# Designing a minibinder against a Micrococcales deaminase

The starting design is a 70-residue minibinder that lays its third helix across the target, a deaminase from Micrococcales. Every structure and binding effect described here is a prediction, and none of these binders has been made or assayed.

Target sequence: MAAPLIYFSTVSLDGYREDADGRFDWSSPDEEVHGFINELFAPVTLHLYGRRNHDIMMFWDETSPDELEGASREWGRYWNGVDKVIYSRTLTETPMRRARLRADFDIDEVRRWKAESDAPIGIGGGELASVAARAGVVDELHMIVTPTLLGGGTPYLDHGIRRELELLDERRFAGGSVYLRYRIA

Starting binder sequence: MKVDLEKFPPKQQKLIKKMLKDLKENPELLEMFGDKFREIVSNPGKYSTYEVGVLYFTIVAYRYEIEERR

Co-folded model of the target and the binder:
């Protein structure tokens, strides 16, 4: 069986991953939620990102795990050891550790990686995940629903994607967030 | 905006310096993020390095959005 391609994001209760101003600081995990995210991603050996997520995640390359505390220290250690593929037509080099650059997102290459991998592959960024979901290669949707109504913003996935989902797992956190894991068929 | 950097861990000092530069140079960033930045710098020891980093993440992402609009 091919390895699952998984899309994770925090979202508002009304379905947005960013507010209308492009902010996502309202979704910052506490220690309990961050620890869970670490557990979720521990088996993931490859991440696929676009340019925006590359620029955001450079924080983890620019920050030694020894400069961090608690669950974020563990994430920093994980991040520095995981493989990444960065999709950008404008970025020609990156100091990101274990990163490879690609100009174009190639669905056939992703299918090959899923067939060859013994471990889940992560895809980050709603635009990239939406392209993958339209192509039928995303296997699981993961979200942490925060107890926030934003009233607008950037949706978890781009409009125009309609699929039946199967609930695989859920978890309530003390701070009012809820983790949901769905198979996308 | 006056900040007593000596009260923060070294990595937080670096992040605060970067954000302070961005906020001074861009009135839209100051309008958007100034209140949260002021909260952080007024309360040494209250926020983890990751929590300070979240504001930095958000500013980086928002600068990207501003650049896309030109």
């Amino acid at each position: 069986m091919a390895a699952p391609l998984i899309y994770f994001s925090t979202v508002s209760l009304d379905g947005y991953r960013e507010d209308a101003d492009g902010r996502f600081d309202w979704s910052s995990p506490d220690e309990e939620v961050h620890g869970f995210i670490n557990e979720l991603f521990a088996p993931v050996t490859l991440h696929l990102y676009g340019r925006r997520n590359h620029d955001i995640m450079m924080f983890w390359d620019e920050t030694s795990p020894d400069e961090l505390e608690g669950a974020s220290r563990e994430w920093g250690r994980y991040w520095n050891g995981v493989d990444k593929v960065i999709y950008s037509r404008t970025l020609t080099e990156t100091p990101m550790r274990r990163a490879r650059l690609r100009a174009d997102f190639d669905i056939d290459e992703v299918r090959r990686w899923k067939a060859e991998s013994d471990a889940p592959i992560g895809i980050g960024g709603g635009e990239l995940a939406s392209v993958a979901a339209r192509a039928g290669v995303v296997d699981e949707l993961h979200m942490i629903v925060t107890p926030t109504l934003l009233g607008g913003g950037t949706p978890y996935l781009d409009h125009g994607i309609r699929r039946e989902l199967e609930l695989l797992d859920e978890r309530r956190f003390a701070g009012g967030s809820v983790y949901l894991r769905y198979r996308i068929a | 905006m006056k900040v007593d950097l000596e009260k923060f861990p070294p990595k937080q000092q670096k992040l605060i310096k970067k954000m302070l530069k961005d906020l001074k140079e861009n009135p839209e960033l100051l309008e958007m993020f100034g209140d949260k930045f002021r909260e952080i710098v007024s309360n040494p020891g209250k926020y983890s390095t990751y929590e300070v980093g979240v504001l930095y993440f958000t500013i980086v992402a928002y600068r990207y959005e501003i650049e896309e609009r030109r």

Along helix 3, binder Tyr50 sits among target Pro29, His34, Trp60 and Ser72, binder Phe57 meets a hydrophobic patch of target Phe24, Ile56, Phe59 and Trp60, and binder Glu65 pairs with target Arg52. Helix 1 reaches target Thr63 and Glu67, while helix 2 leans on the target loop around Arg23. Each round compares one change with the baseline, the best design so far.

## Round 1: L15F

What happens when Leu15, in binder helix 1, becomes phenylalanine?

Result: L15F ranks about level with the baseline and is not kept. Either side chain rests against target Phe59. The pose shifts, bringing salt bridges from binder Lys11 and Lys36 to target Glu67 and Asp25, respectively, but costing hydrogen bonds to target Thr63 and Glu69. The gains and losses may cancel.

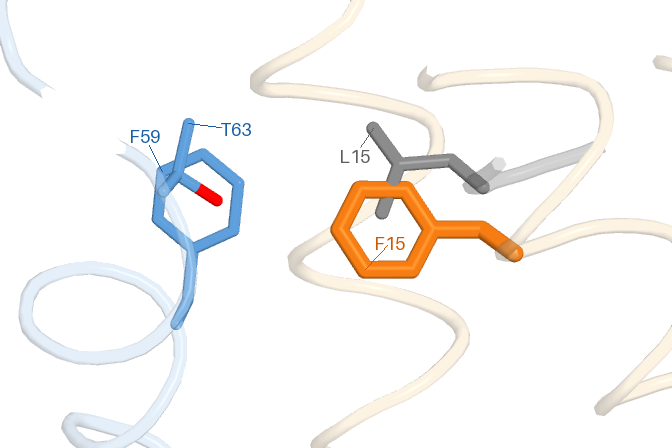
L15F is shown with the old side chain in gray, the new one in orange, and target Phe59 and Thr63 in blue. Dashes in these pictures mark polar contacts in a single prediction; the discussion ignores those that don't recur across predictions.

## Round 2: F33E

How does the design fare with glutamate replacing Phe33 in binder helix 2?

Result: F33E is predicted to weaken binding greatly, so Phe33 stays. The ring lies against target Arg23. Glutamate could in principle pair with that arginine, but the variant cannot be placed reliably, suggesting that a broad nonpolar face matters more here than opposite charge.

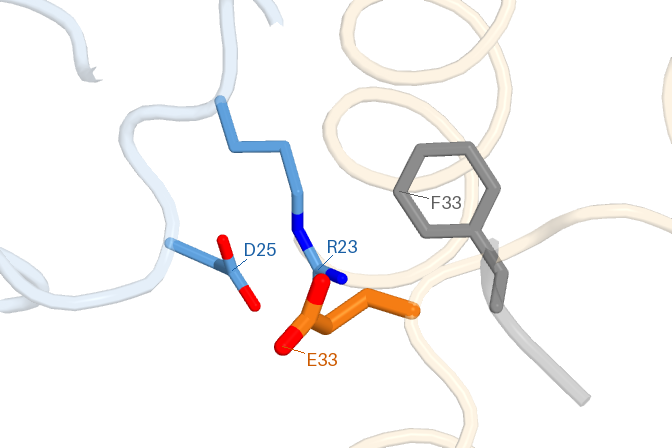
F33E is overlaid on the earlier design's pose beside target Arg23 and Asp25.

## Round 3: V60A

What follows from trimming Val60, in binder helix 3, to alanine?

Result: V60A ranks lower and is dropped. Valine contacts target Asp55, whereas the alanine variant has no dependable binding arrangement. The branched side chain probably fills space that helps seat the helix.

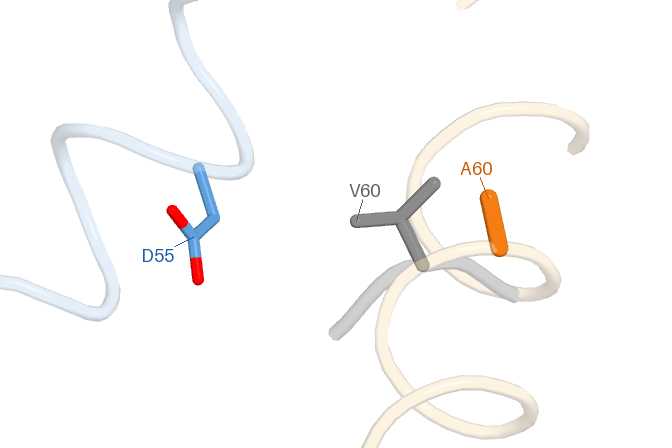
V60A appears next to target Asp55.

## Round 4: K14G

What does glycine do in place of Lys14 in binder helix 1?

Result: K14G is expected to hurt, and Lys14 remains. The lysine only grazes target Glu67, yet without it the binder's placement becomes uncertain. So faint a contact explains little; glycine's tendency to destabilize helices may contribute.

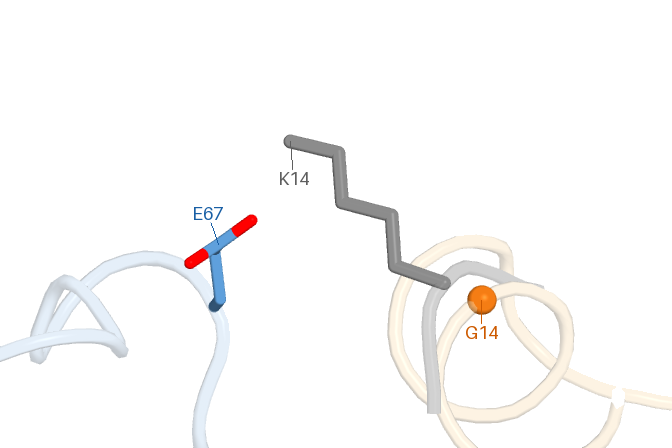
K14G is shown near target Glu67.

## Round 5: S48H

How does histidine compare with serine at binder loop position 48?

Result: S48H ranks far lower and is set aside. Ser48 just brushes target Glu69, and the variant yields no trustworthy pose. A bulky ring may crowd the neighboring target loop or disturb the binder's turn into helix 3.

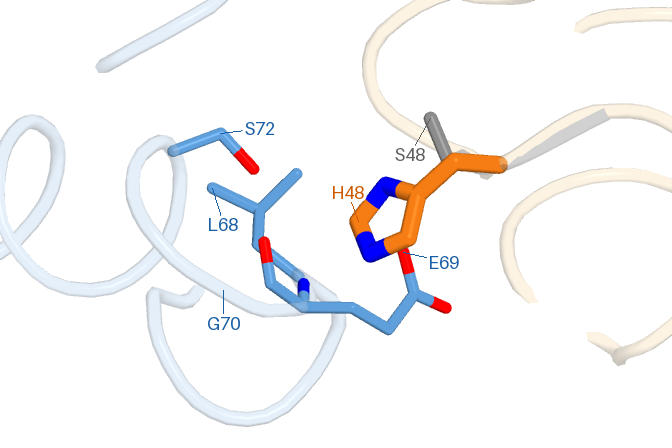
S48H is overlaid on the earlier design's pose with target Leu68, Glu69, Gly70 and Ser72.

## Round 6: Y50F

What is the effect of removing the hydroxyl from Tyr50 in binder helix 3?

Result: Y50F leaves predicted binding essentially unchanged, and the baseline keeps tyrosine. Both rings nestle among target Pro29, His34, Trp60 and Ser72, so in this pose the ring appears to do the work.

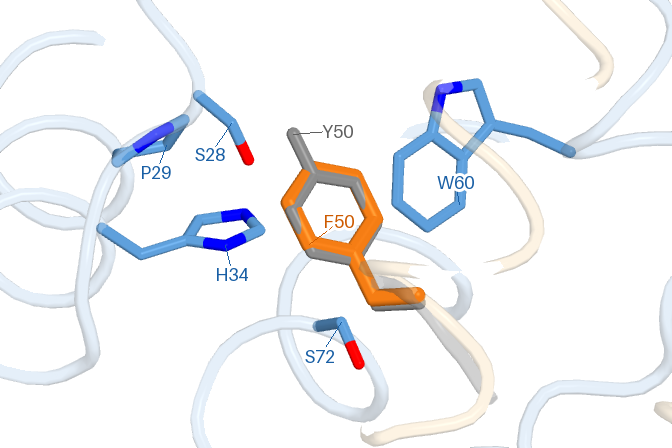
Y50F is shown among target Ser28, Pro29, His34, Trp60 and Ser72.

## Round 7: E68A

What happens when Glu68, near the end of binder helix 3, becomes alanine?

Result: The modelled interface improves, and E68A enters the baseline. The glutamate has no consistent partner, while alanine lightly touches target Arg51 and Asp55. Removing a negative charge near that aspartate may help, but the pose also moves: binder Lys11 leaves target Glu62 and Thr63 to hydrogen-bond with the backbone of target Leu68. The benefit need not be local, and later comparisons start from these rearranged contacts.

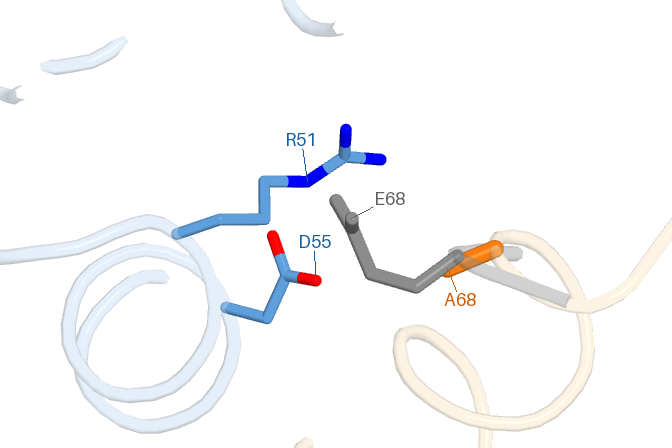
E68A is shown near target Arg51 and Asp55, with the old binder laid onto the new pose.

## Round 8: L15Y

How does tyrosine fare at position 15 of binder helix 1?

Result: With L15Y the modelled interface deteriorates sharply, so leucine stays. Leu15 now only skims target Glu67 and Leu68. Tyrosine reaches target Phe59 and hydrogen-bonds to target Thr63, while the pose shifts and binder Lys11 returns toward its earlier partners. These contacts do not explain the loss. Phenylalanine is tolerated in round 1, so the hydroxyl or the altered baseline may be responsible.

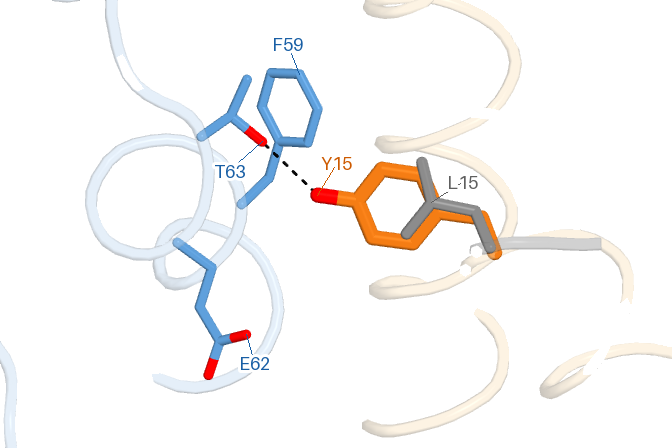
L15Y is shown with target Phe59, Glu62 and Thr63, the old binder laid onto the new pose.

## Round 9: F57L

What comes of exchanging Phe57, midway along binder helix 3, for leucine?

Result: F57L is predicted to weaken binding and is not adopted. Leucine still meets target Phe59 and Trp60 but trades target Ile56 for Phe24. Binder Tyr50 also loses the hydrogen bond it now makes to target His34. A large, flat ring probably fills this aromatic patch better.

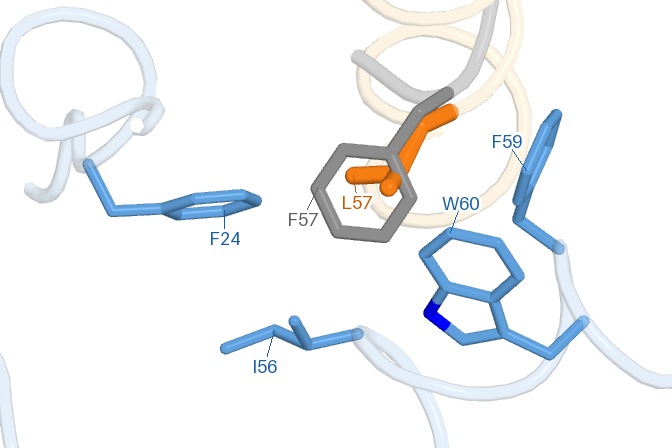
F57L is shown against target Phe24, Ile56, Phe59 and Trp60.

## Round 10: Y62N

How does the design respond when Tyr62, in binder helix 3, becomes asparagine?

Result: Y62N is expected to hurt badly, and Tyr62 is retained. Tyrosine lies against target Arg23 and Phe24, hydrogen-bonding to the former and to the backbone of the latter. Asparagine, likely too short to reach this loop, holds no lasting contact. New interactions elsewhere, including a hydrogen bond from binder Tyr56 to target Glu62, do not compensate.

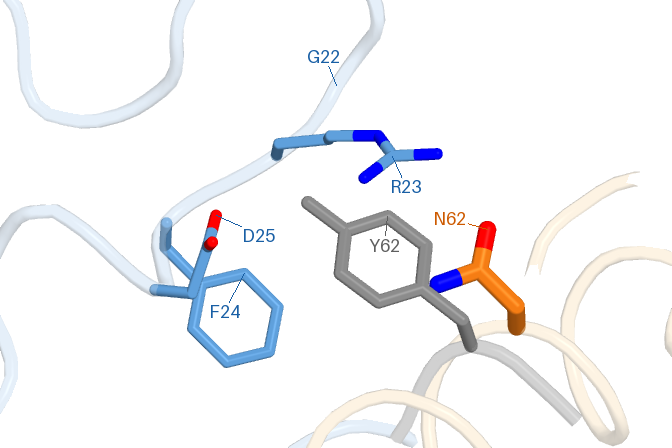
Y62N appears beside target Gly22, Arg23, Phe24 and Asp25.

## Round 11: R63K

What happens if lysine replaces Arg63 in binder helix 3?

Result: R63K ranks lower, leaving the baseline as it is. Arginine forms a salt bridge with target Glu62, but lysine finds no steady partner despite its equal charge. Binder Met32 also slips off target Arg23. Arginine's longer reach and broad guanidinium group may be what sustains the pairing.

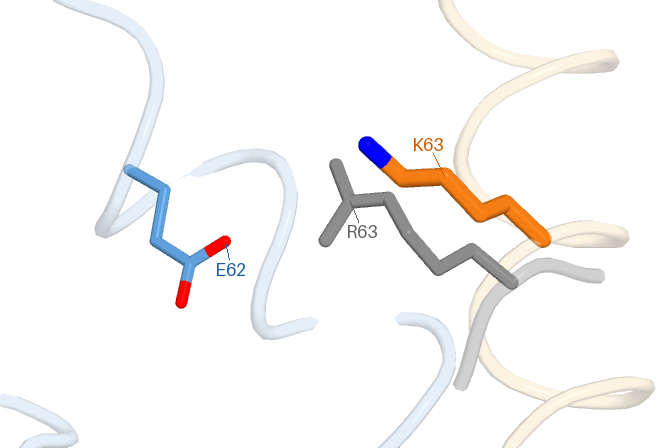
R63K is shown with target Glu62.

## Round 12: T58F

What does phenylalanine do in place of Thr58 in binder helix 3?

Result: T58F is predicted to strengthen binding greatly and is carried forward. Threonine contacts only target Asp25, whereas the ring spans target Phe24, Asp25 and Ser28. Target Phe24 also gains contact with binder Phe57 while losing binder Ala61. The larger side chain seems to cover more of the loop and build an aromatic cluster across the interface.

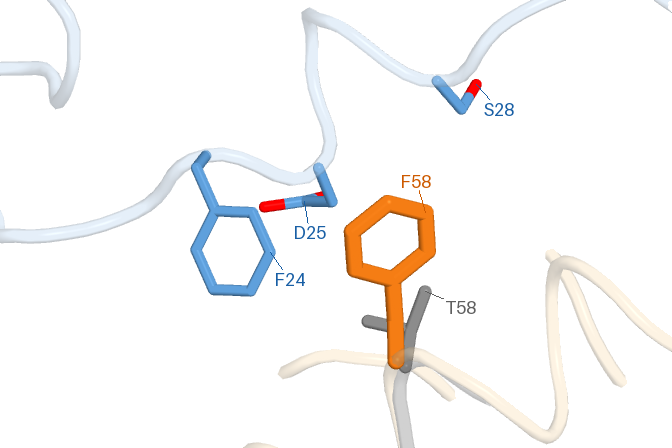
T58F is shown alongside target Phe24, Asp25 and Ser28.

## Round 13: V54Q

How does glutamine compare with valine at position 54 of binder helix 3?

Result: V54Q is expected to help and joins the baseline. Valine scarcely reaches target Ser28, while glutamine hydrogen-bonds to it. The added length and polar tip plausibly suit a serine that valine's side chain cannot bond with.

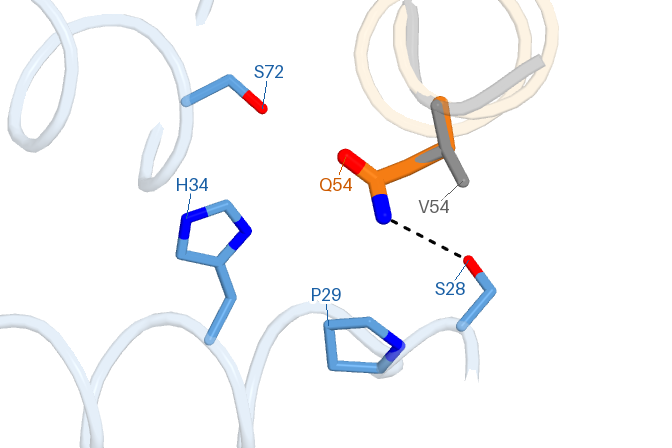
V54Q appears with target Ser28, Pro29, His34 and Ser72.

## Round 14: E65L

What follows when Glu65, in binder helix 3, becomes leucine?

Result: E65L ranks higher and becomes part of the baseline. The salt bridge to target Arg52 gives way to packing against target Arg52 and Ile56. Elsewhere, binder Tyr62 adds a hydrogen bond to the backbone of target Gly22 and binder Phe33 meets target Asp25, though binder Tyr64 loses its packing against target Glu62. Nonpolar contact may be worth more here than a charge pair that must compete with water.

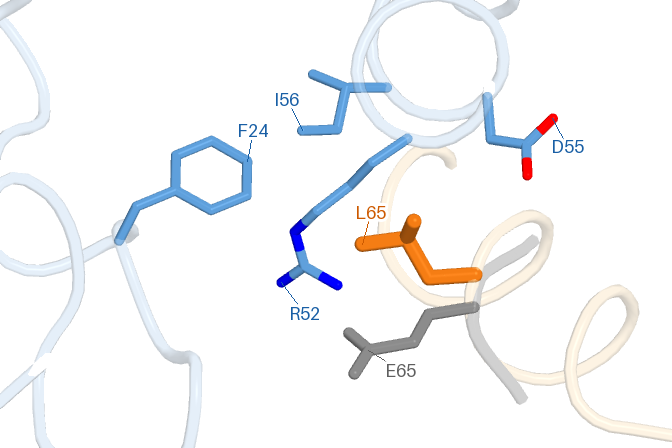
E65L is shown among target Phe24, Arg52, Asp55 and Ile56.

## Round 15: Y62F

What is the effect of taking the hydroxyl off Tyr62 in binder helix 3?

Result: Y62F makes little difference to the ranking, so tyrosine stays. Phenylalanine gives up the hydrogen bonds to the backbone of target Gly22 and Phe24 but rests against both residues and target Arg23. Set beside Y62N, this suggests that the ring matters more than the hydroxyl.

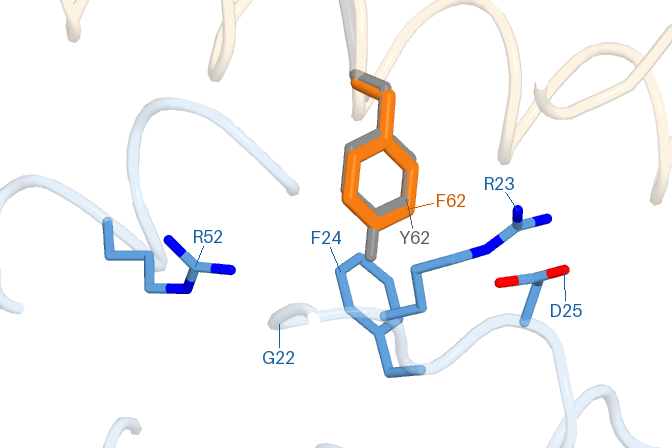
Y62F is shown with target Gly22, Arg23, Phe24, Asp25 and Arg52.

## The resulting design: V54Q/T58F/E65L/E68A

The best design overall carries V54Q/T58F/E65L/E68A, all in helix 3. It ranks far higher than the start, and its interface is predicted with confidence.

Final binder sequence: MKVDLEKFPPKQQKLIKKMLKDLKENPELLEMFGDKFREIVSNPGKYSTYEVGQLYFFIVAYRYLIEARR

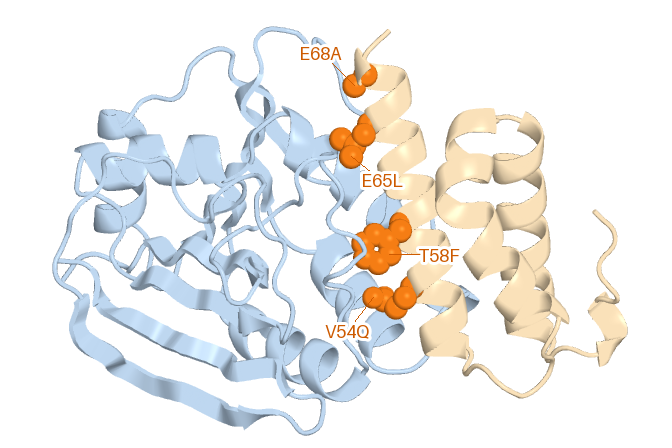
The whole complex shows the target in pale blue and the binder in pale orange, with the V54Q/T58F/E65L/E68A side chains as orange spheres.

## What this target wants from a binder

The predictions favor an aromatic face on helix 3: binder Phe57 on the target's hydrophobic patch, binder Phe58 and a ring at 62 along the target loop around Phe24, and a ring at binder position 50 beside target His34. Tyrosine and phenylalanine rank alike at 50 and 62 in the backgrounds tried.

Around that face, they favor binder Gln54 for bonding to target Ser28, binder Leu65 against target Arg52 and Ile56, binder Arg63 opposite target Glu62, and alanine over glutamate at binder position 68.

On the binder, they argue against shrinking Phe57, Val60 or Tyr62 to leucine, alanine or asparagine, respectively, and against glycine at 14, tyrosine at 15, glutamate at 33, histidine at 48 and lysine at 63.